# Mutational analysis of a nanobody designed against a Pseudoalteromonas YacL family protein

The starting design was a 113-residue nanobody (VHH) that engaged a YacL family protein from Pseudoalteromonas through all three CDR loops and part of its framework. All structures and binding effects described here came from computational prediction, and none was measured at the bench. Residues are numbered sequentially along each chain, not by an antibody scheme.

Target sequence: MEYQFIRDPIAGLKVRISDEQALIARWLNEELDKSEVAELVARCHMMTKGQPAWVRLGNEIRFTLNADEALFEAHALFQEGDDISQYADDALELDDHGLVAGCGFEDFVALLMAWQAFIAGK

Starting nanobody: DVQLVESGGGLVQPGGSLRLSCAASESLFRFSIMAWYRQGPGEQRELVAVISGSGLTRYADSVKGRFTISRDNAKNMVYLLMSNLRPEDTAVYYCNRFRREPWGQGTQVTVSS

In CDR1, F31 lay against target strand residues E69, L71, G102 and C103, while I33 met target loop residues L77, F78 and L99. In CDR2, S52, G53 and S54 formed hydrogen bonds with target E73, and V50, L56 and R58 gathered around target F78. CDR3 reached target Y87, L94 and D96, and the framework rested along target D83 to A88. Each variant was built on, and compared with, the best design at that point, termed the template.

## F98R

Binder F98, in CDR3, contacted target L77, Y87 and L99. Its replacement with arginine was predicted to be strongly deleterious and was discarded. No reliable binding geometry emerged, possibly because a charged group was poorly accommodated between two leucines and an aromatic ring.

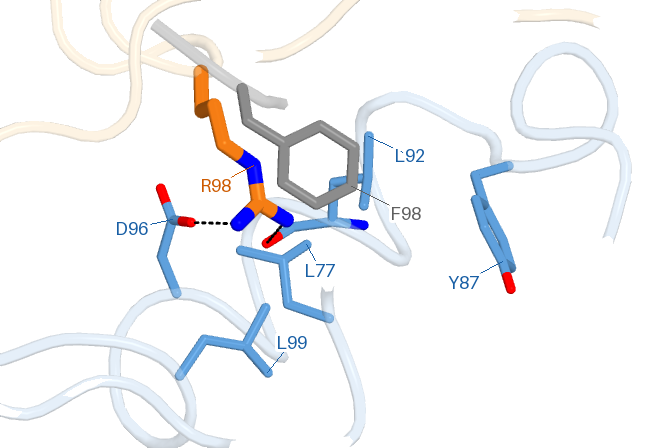
F98R near target L77, Y87 and L99, with the old side chain in gray, the new one in orange and target residues in blue. Throughout, dashed lines are the polar contacts of just the one model drawn; the text counts only contacts that most of the models share.

## S54M

Binder S54, in CDR2, hydrogen-bonded to target E73 through both its backbone and its hydroxyl. The methionine variant was expected to be a much weaker binder, so serine stayed. The complex could not be modelled with confidence. Methionine lacks a hydroxyl and is considerably longer, and either difference could have disturbed the bonds to the carboxylate.

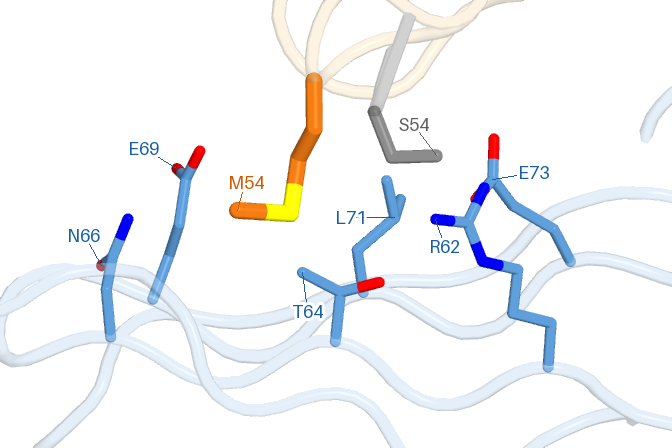
S54M with target R62, T64, L71 and E73.

## S54G

Glycine at binder position 54 removed the side chain that bonded to target E73 without adding bulk. This variant underperformed in silico and was not kept. Its placement on the target was uncertain, but the result suggested that the backbone bond alone was insufficient, or that glycine left the loop too flexible.

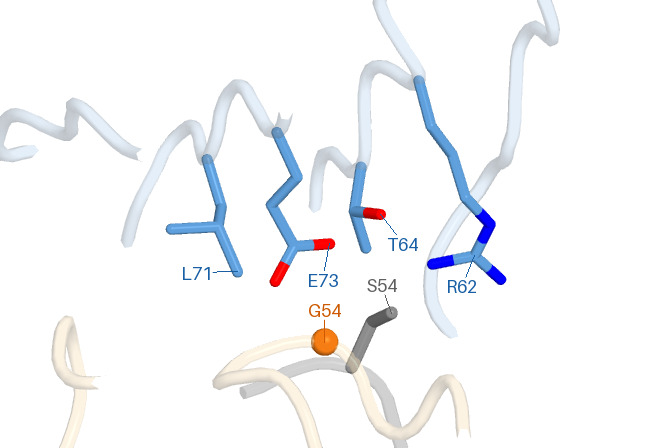
S54G beside target R62, T64, L71 and E73.

## S54N

Asparagine substituted a polar amide for the binder S54 hydroxyl that faced target E73. The mutation was predicted to be highly deleterious, and the template was unchanged. No dependable pose was obtained. Together with methionine and glycine, this implied that the site required the short reach of serine as well as its ability to donate a hydrogen bond.

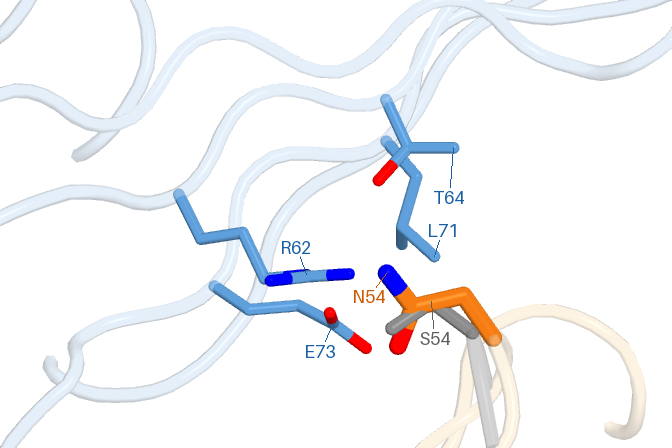
S54N laid onto the earlier design's pose, with target R62, T64, L71 and E73.

## R30G and R99K

Two binder arginines were mutated together: R30 in CDR1, which lay against target E69, and R99 in CDR3, which lay against target L94. The variant was expected to be a weaker binder and was set aside. G30 only grazed target E69 and L71, K99 contacted target Y87 and D96, and binder I33 lost target L99. Removing a positive charge beside a glutamate may have contributed, although the two effects could not be separated.

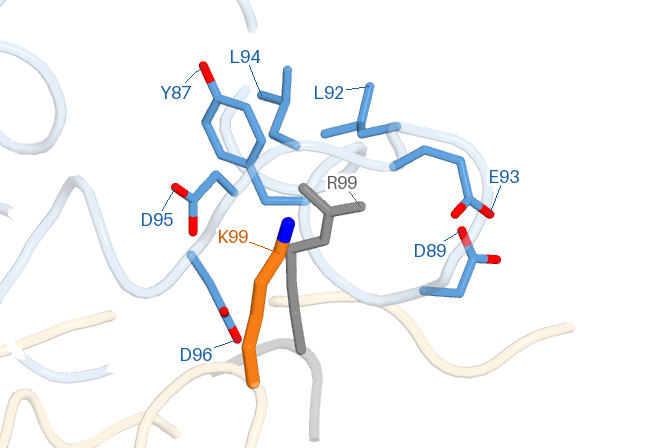
R99K among target Y87, L94, D95 and D96.

## F98M

Methionine replaced the ring of binder F98, which had contacted target L77, Y87 and L99. The variant outperformed the starting design in silico and became the template. M98 retained target L77 and now reached target L94 and D95. Elsewhere, binder R97 gained a salt bridge to target D96 and binder S54 a hydrogen bond to target R62, while binder I33 and Y37 lost target L77 and A88, respectively. A flexible but still hydrophobic side chain may have let CDR3 settle against the acidic loop.

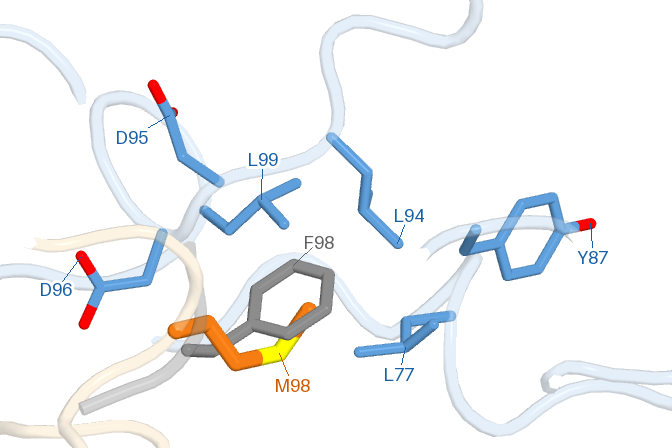
F98M with target L77, Y87, L94, D95 and L99.

## Y59R and R99N

Binder Y59, in CDR2, made only marginal contact with target I84, whereas binder R99 rested against target L94 and D95. Changing them to arginine and asparagine was predicted to be severely deleterious, and neither mutation was retained. The resulting pose was unreliable. Loss of positive charge near the acidic loop was one plausible cause, but the change at position 59 could equally have been responsible.

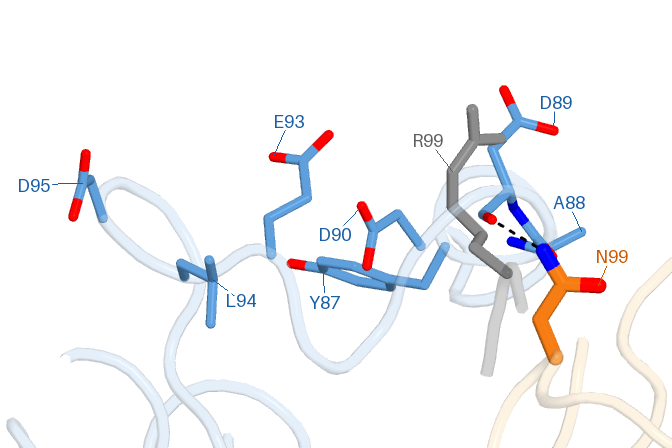
R99N near target Y87, D89, L94 and D95.

## S52R

Binder S52 hydrogen-bonded to target E73 and contacted target F78. With arginine there, the nanobody was expected to be a weaker binder, and the template stood. R52 still met target F78 but lost the hydrogen bond and approached the like-charged target R62. The nanobody shifted: its S27 and L28 gained contacts, but its R30 lost a salt bridge to target E69 and its F31 left target E69 and L71. Bulk and repulsion probably drove the displacement.

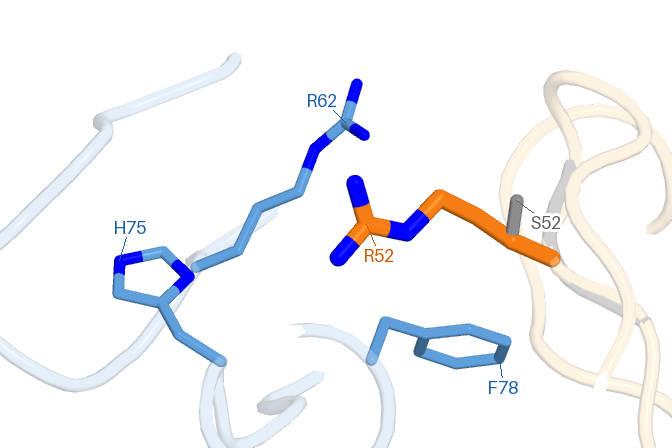
S52R with the old binder laid onto the new pose, showing target R62, H75 and F78.

## S32A and G53R

This variant altered binder S32, a CDR1 residue that brushed target D96, and binder G53, whose backbone bonded to target E73. It underperformed by a wide margin in silico and was dropped. No trustworthy complex was available to explain the result. A long cationic side chain may have crowded the CDR2 turn, though a contribution from S32A was not excluded.

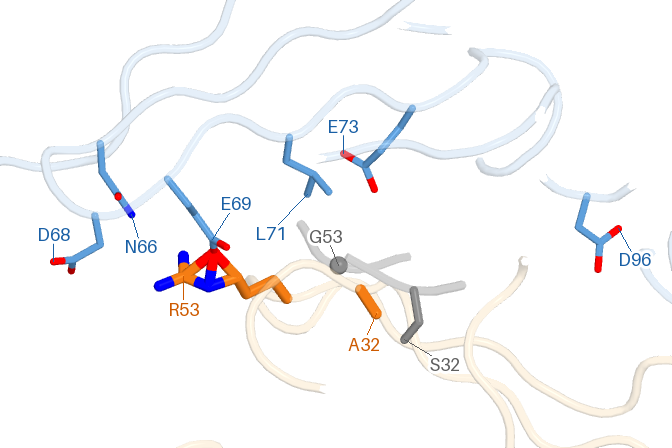
G53R and S32A with target E69, L71, E73 and D96.

## I33A and I51L

In the template, binder I33 contacted target F78, D96, L99 and V100, with a backbone hydrogen bond to that aspartate, while binder I51 in CDR2 scarcely reached target F78. The alanine and leucine substitutions were together predicted to be strongly deleterious and were not adopted. The nanobody could not be placed reliably. Truncation of the well-engaged I33 seemed the likelier cause, but it was not tested alone.

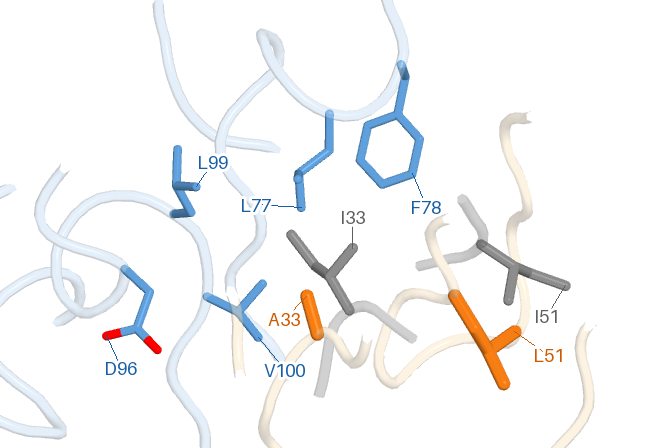
I33A and I51L beside target L77, F78, D96, L99 and V100.

## I33T

Threonine preserved the branched shape of binder I33 while putting a smaller, more polar group at the position facing target F78, L99 and V100. The variant was expected to be a far weaker binder, so isoleucine remained. Although no credible pose resulted, both variants at this position were consistent with a need for a full-sized hydrophobic side chain.

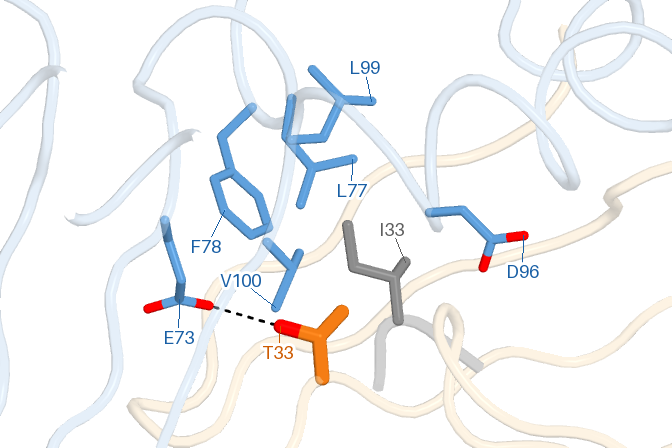
I33T among target L77, F78, D96, L99 and V100.

## R58P

Binder R58, in CDR2, hydrogen-bonded to the backbone of target L77, Q79 and D82 and lay along target F78 and I84. Proline was predicted to be highly deleterious and was rejected. The binding mode was left unresolved. Proline cannot donate those hydrogen bonds, and it may also have distorted the nanobody's own strand.

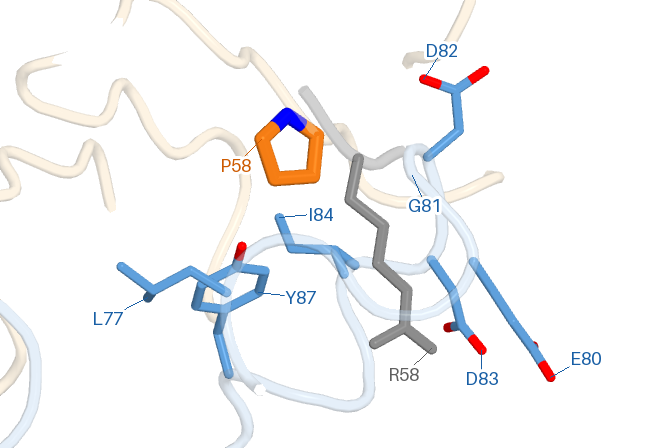
R58P near target L77, G81, D82 and I84.

## F31M

The ring of binder F31 covered target E69, L71, G102 and C103. The methionine variant greatly underperformed the template in silico and was not carried forward. Its contacts could not be assigned with confidence. Hydrophobicity alone appeared insufficient, perhaps because a flat ring suited the shallow strand surface around the target glycine.

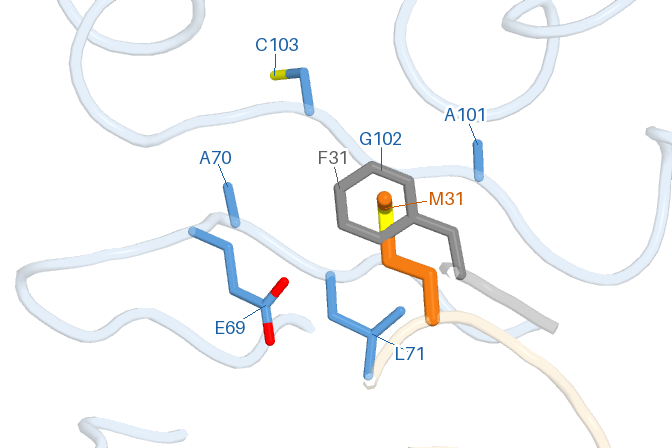
F31M with target E69, L71, G102 and C103.

## G53P

Proline replaced binder G53, which had bonded to target E73 through its backbone. The mutation was predicted to be beneficial and joined F98M in the template. P53 gave up that hydrogen bond but set its ring against target L71, E73 and V100. Binder M98 also gained a backbone-to-backbone bond with target D96, while binder L56 lost target R62. Added nonpolar contact and a stiffer turn probably outweighed the lost bond.

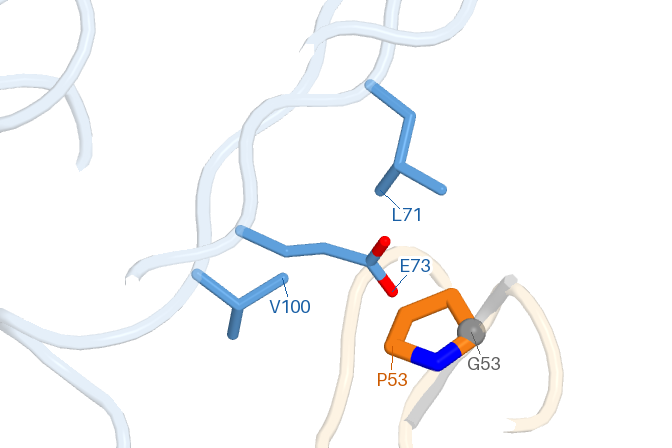
G53P beside target L71, E73 and V100.

## R58Y

Binder R58 now bonded to the backbone of target L77, Q79, G81 and D82 and also contacted target F78 and I84. With tyrosine in its place, the variant was expected to be a much weaker binder and was discarded. Y58 kept only the bond to target L77 and leaned on target D82. Despite new contacts from binder L47, V50 and M98, both binder I33 and V50 lost target F78, and binder D61 lost its bond to target D83. The rigid ring apparently fitted this loop poorly.

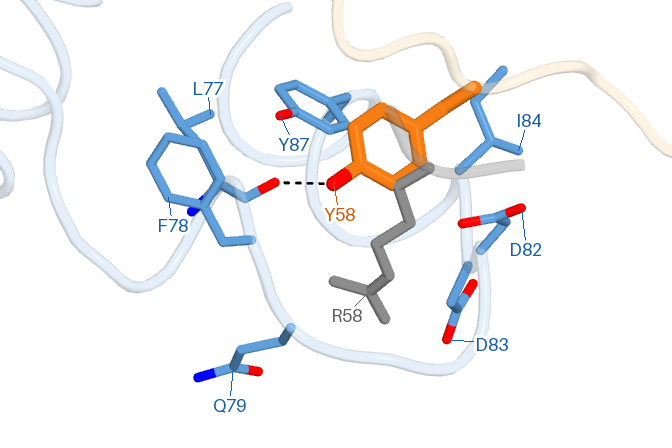
R58Y with target L77, F78, Q79, D82 and I84.

## T57F and R58Q

Binder T57, which only skirted target F78, became phenylalanine, and binder R58, with its bonds to the target loop backbone, became glutamine. The double variant outperformed the template in silico and replaced it. F57 remained peripheral, while Q58 contacted target F78, D82 and I84 and bonded to the backbone of target Q79. Target I84 gained a contact with binder V50 and a backbone-to-backbone bond with binder Y59, and binder K64 bonded to the backbone of target D82. The shorter glutamine may have let the loop approach more closely, but neither mutation was isolated.

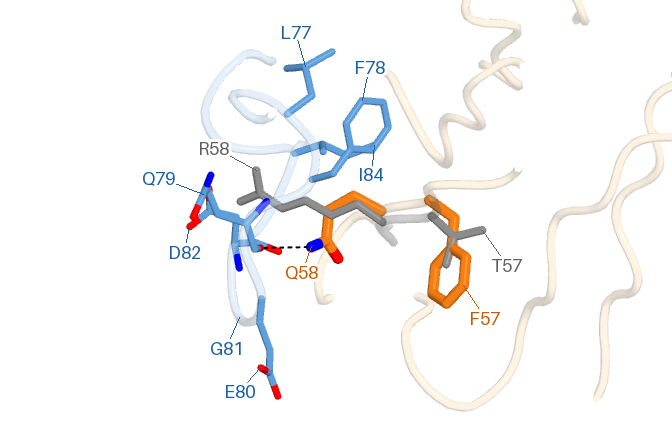
R58Q and T57F near target F78, Q79, D82 and I84.

## Q58Y

Tyrosine was introduced beside F57 in place of binder Q58, which had engaged target F78, Q79, D82 and I84. This was predicted to be strongly deleterious, and glutamine was retained. Y58 contacted only target I84. Binder V50 lost target F78, and the backbone bonds from binder Y59 and D61 to target I84 and D83 disappeared. In both backgrounds, therefore, tyrosine seemed to disrupt the seating of the target loop.

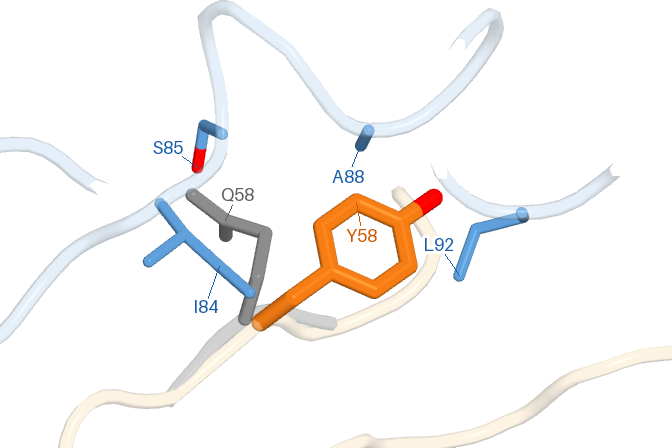
Q58Y with the old binder laid onto the new pose, showing target I84, S85, A88 and L92.

## M98F

Binder M98, in contact with target L77, L94 and D95, was returned to phenylalanine. The reversion was predicted to be approximately neutral, and the template kept methionine. F98 met target L77, Y87, L94 and L99, and binder R99 gained bonds to the backbone of target D89, L92 and L94, but binder I33 and R97 lost contacts with target D96. These changes may have cancelled, suggesting that the earlier advantage of methionine depended on the surrounding sequence.

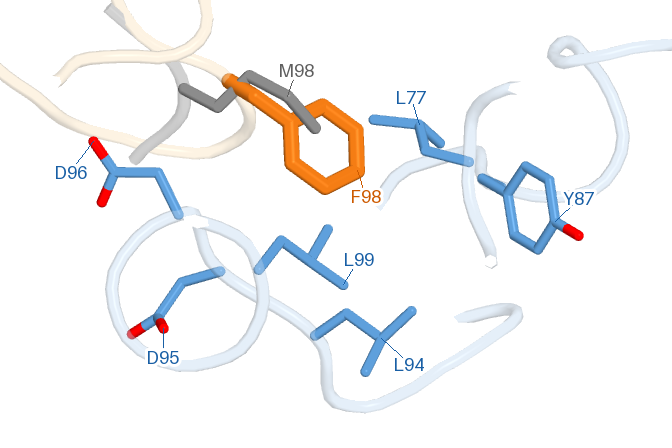
M98F among target L77, Y87, L94, D95, D96 and L99.

## The final design: G53P, T57F, R58Q and F98M

The best design overall carried these four mutations. It was expected to be a much stronger binder than the starting nanobody, and its interface was predicted with confidence.

Final sequence: DVQLVESGGGLVQPGGSLRLSCAASESLFRFSIMAWYRQGPGEQRELVAVISPSGLFQYADSVKGRFTISRDNAKNMVYLLMSNLRPEDTAVYYCNRMRREPWGQGTQVTVSS

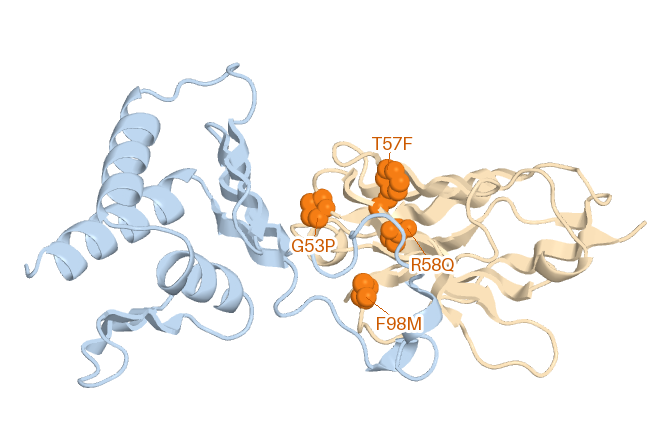
The final complex, with the target in pale blue, the binder in pale orange and the side chains that differ from the start as orange spheres.

The predictions favored a binder that covered the target's hydrophobic surface while hydrogen-bonding to its acidic residues and loop backbone. In CDR1, this meant an aromatic ring at position 31 over target G102 and C103, and isoleucine at 33 against target L77, F78, L99 and V100. In CDR2, serines at 52 and 54 suited target E73, with proline between them against target L71 and V100. Binder position 58 was best served by a flexible hydrogen-bond donor, particularly glutamine when paired with F57. In CDR3, methionine or phenylalanine fitted at 98, flanked in the final design by arginines forming salt bridges with target D95 and D96.

The predictions disfavored arginine at binder positions 52 and 98, every tested replacement of S54, methionine at 31, a smaller polar residue at 33, and proline or tyrosine at 58. Replacement of binder R99 was also disfavored, although it was only examined alongside other mutations.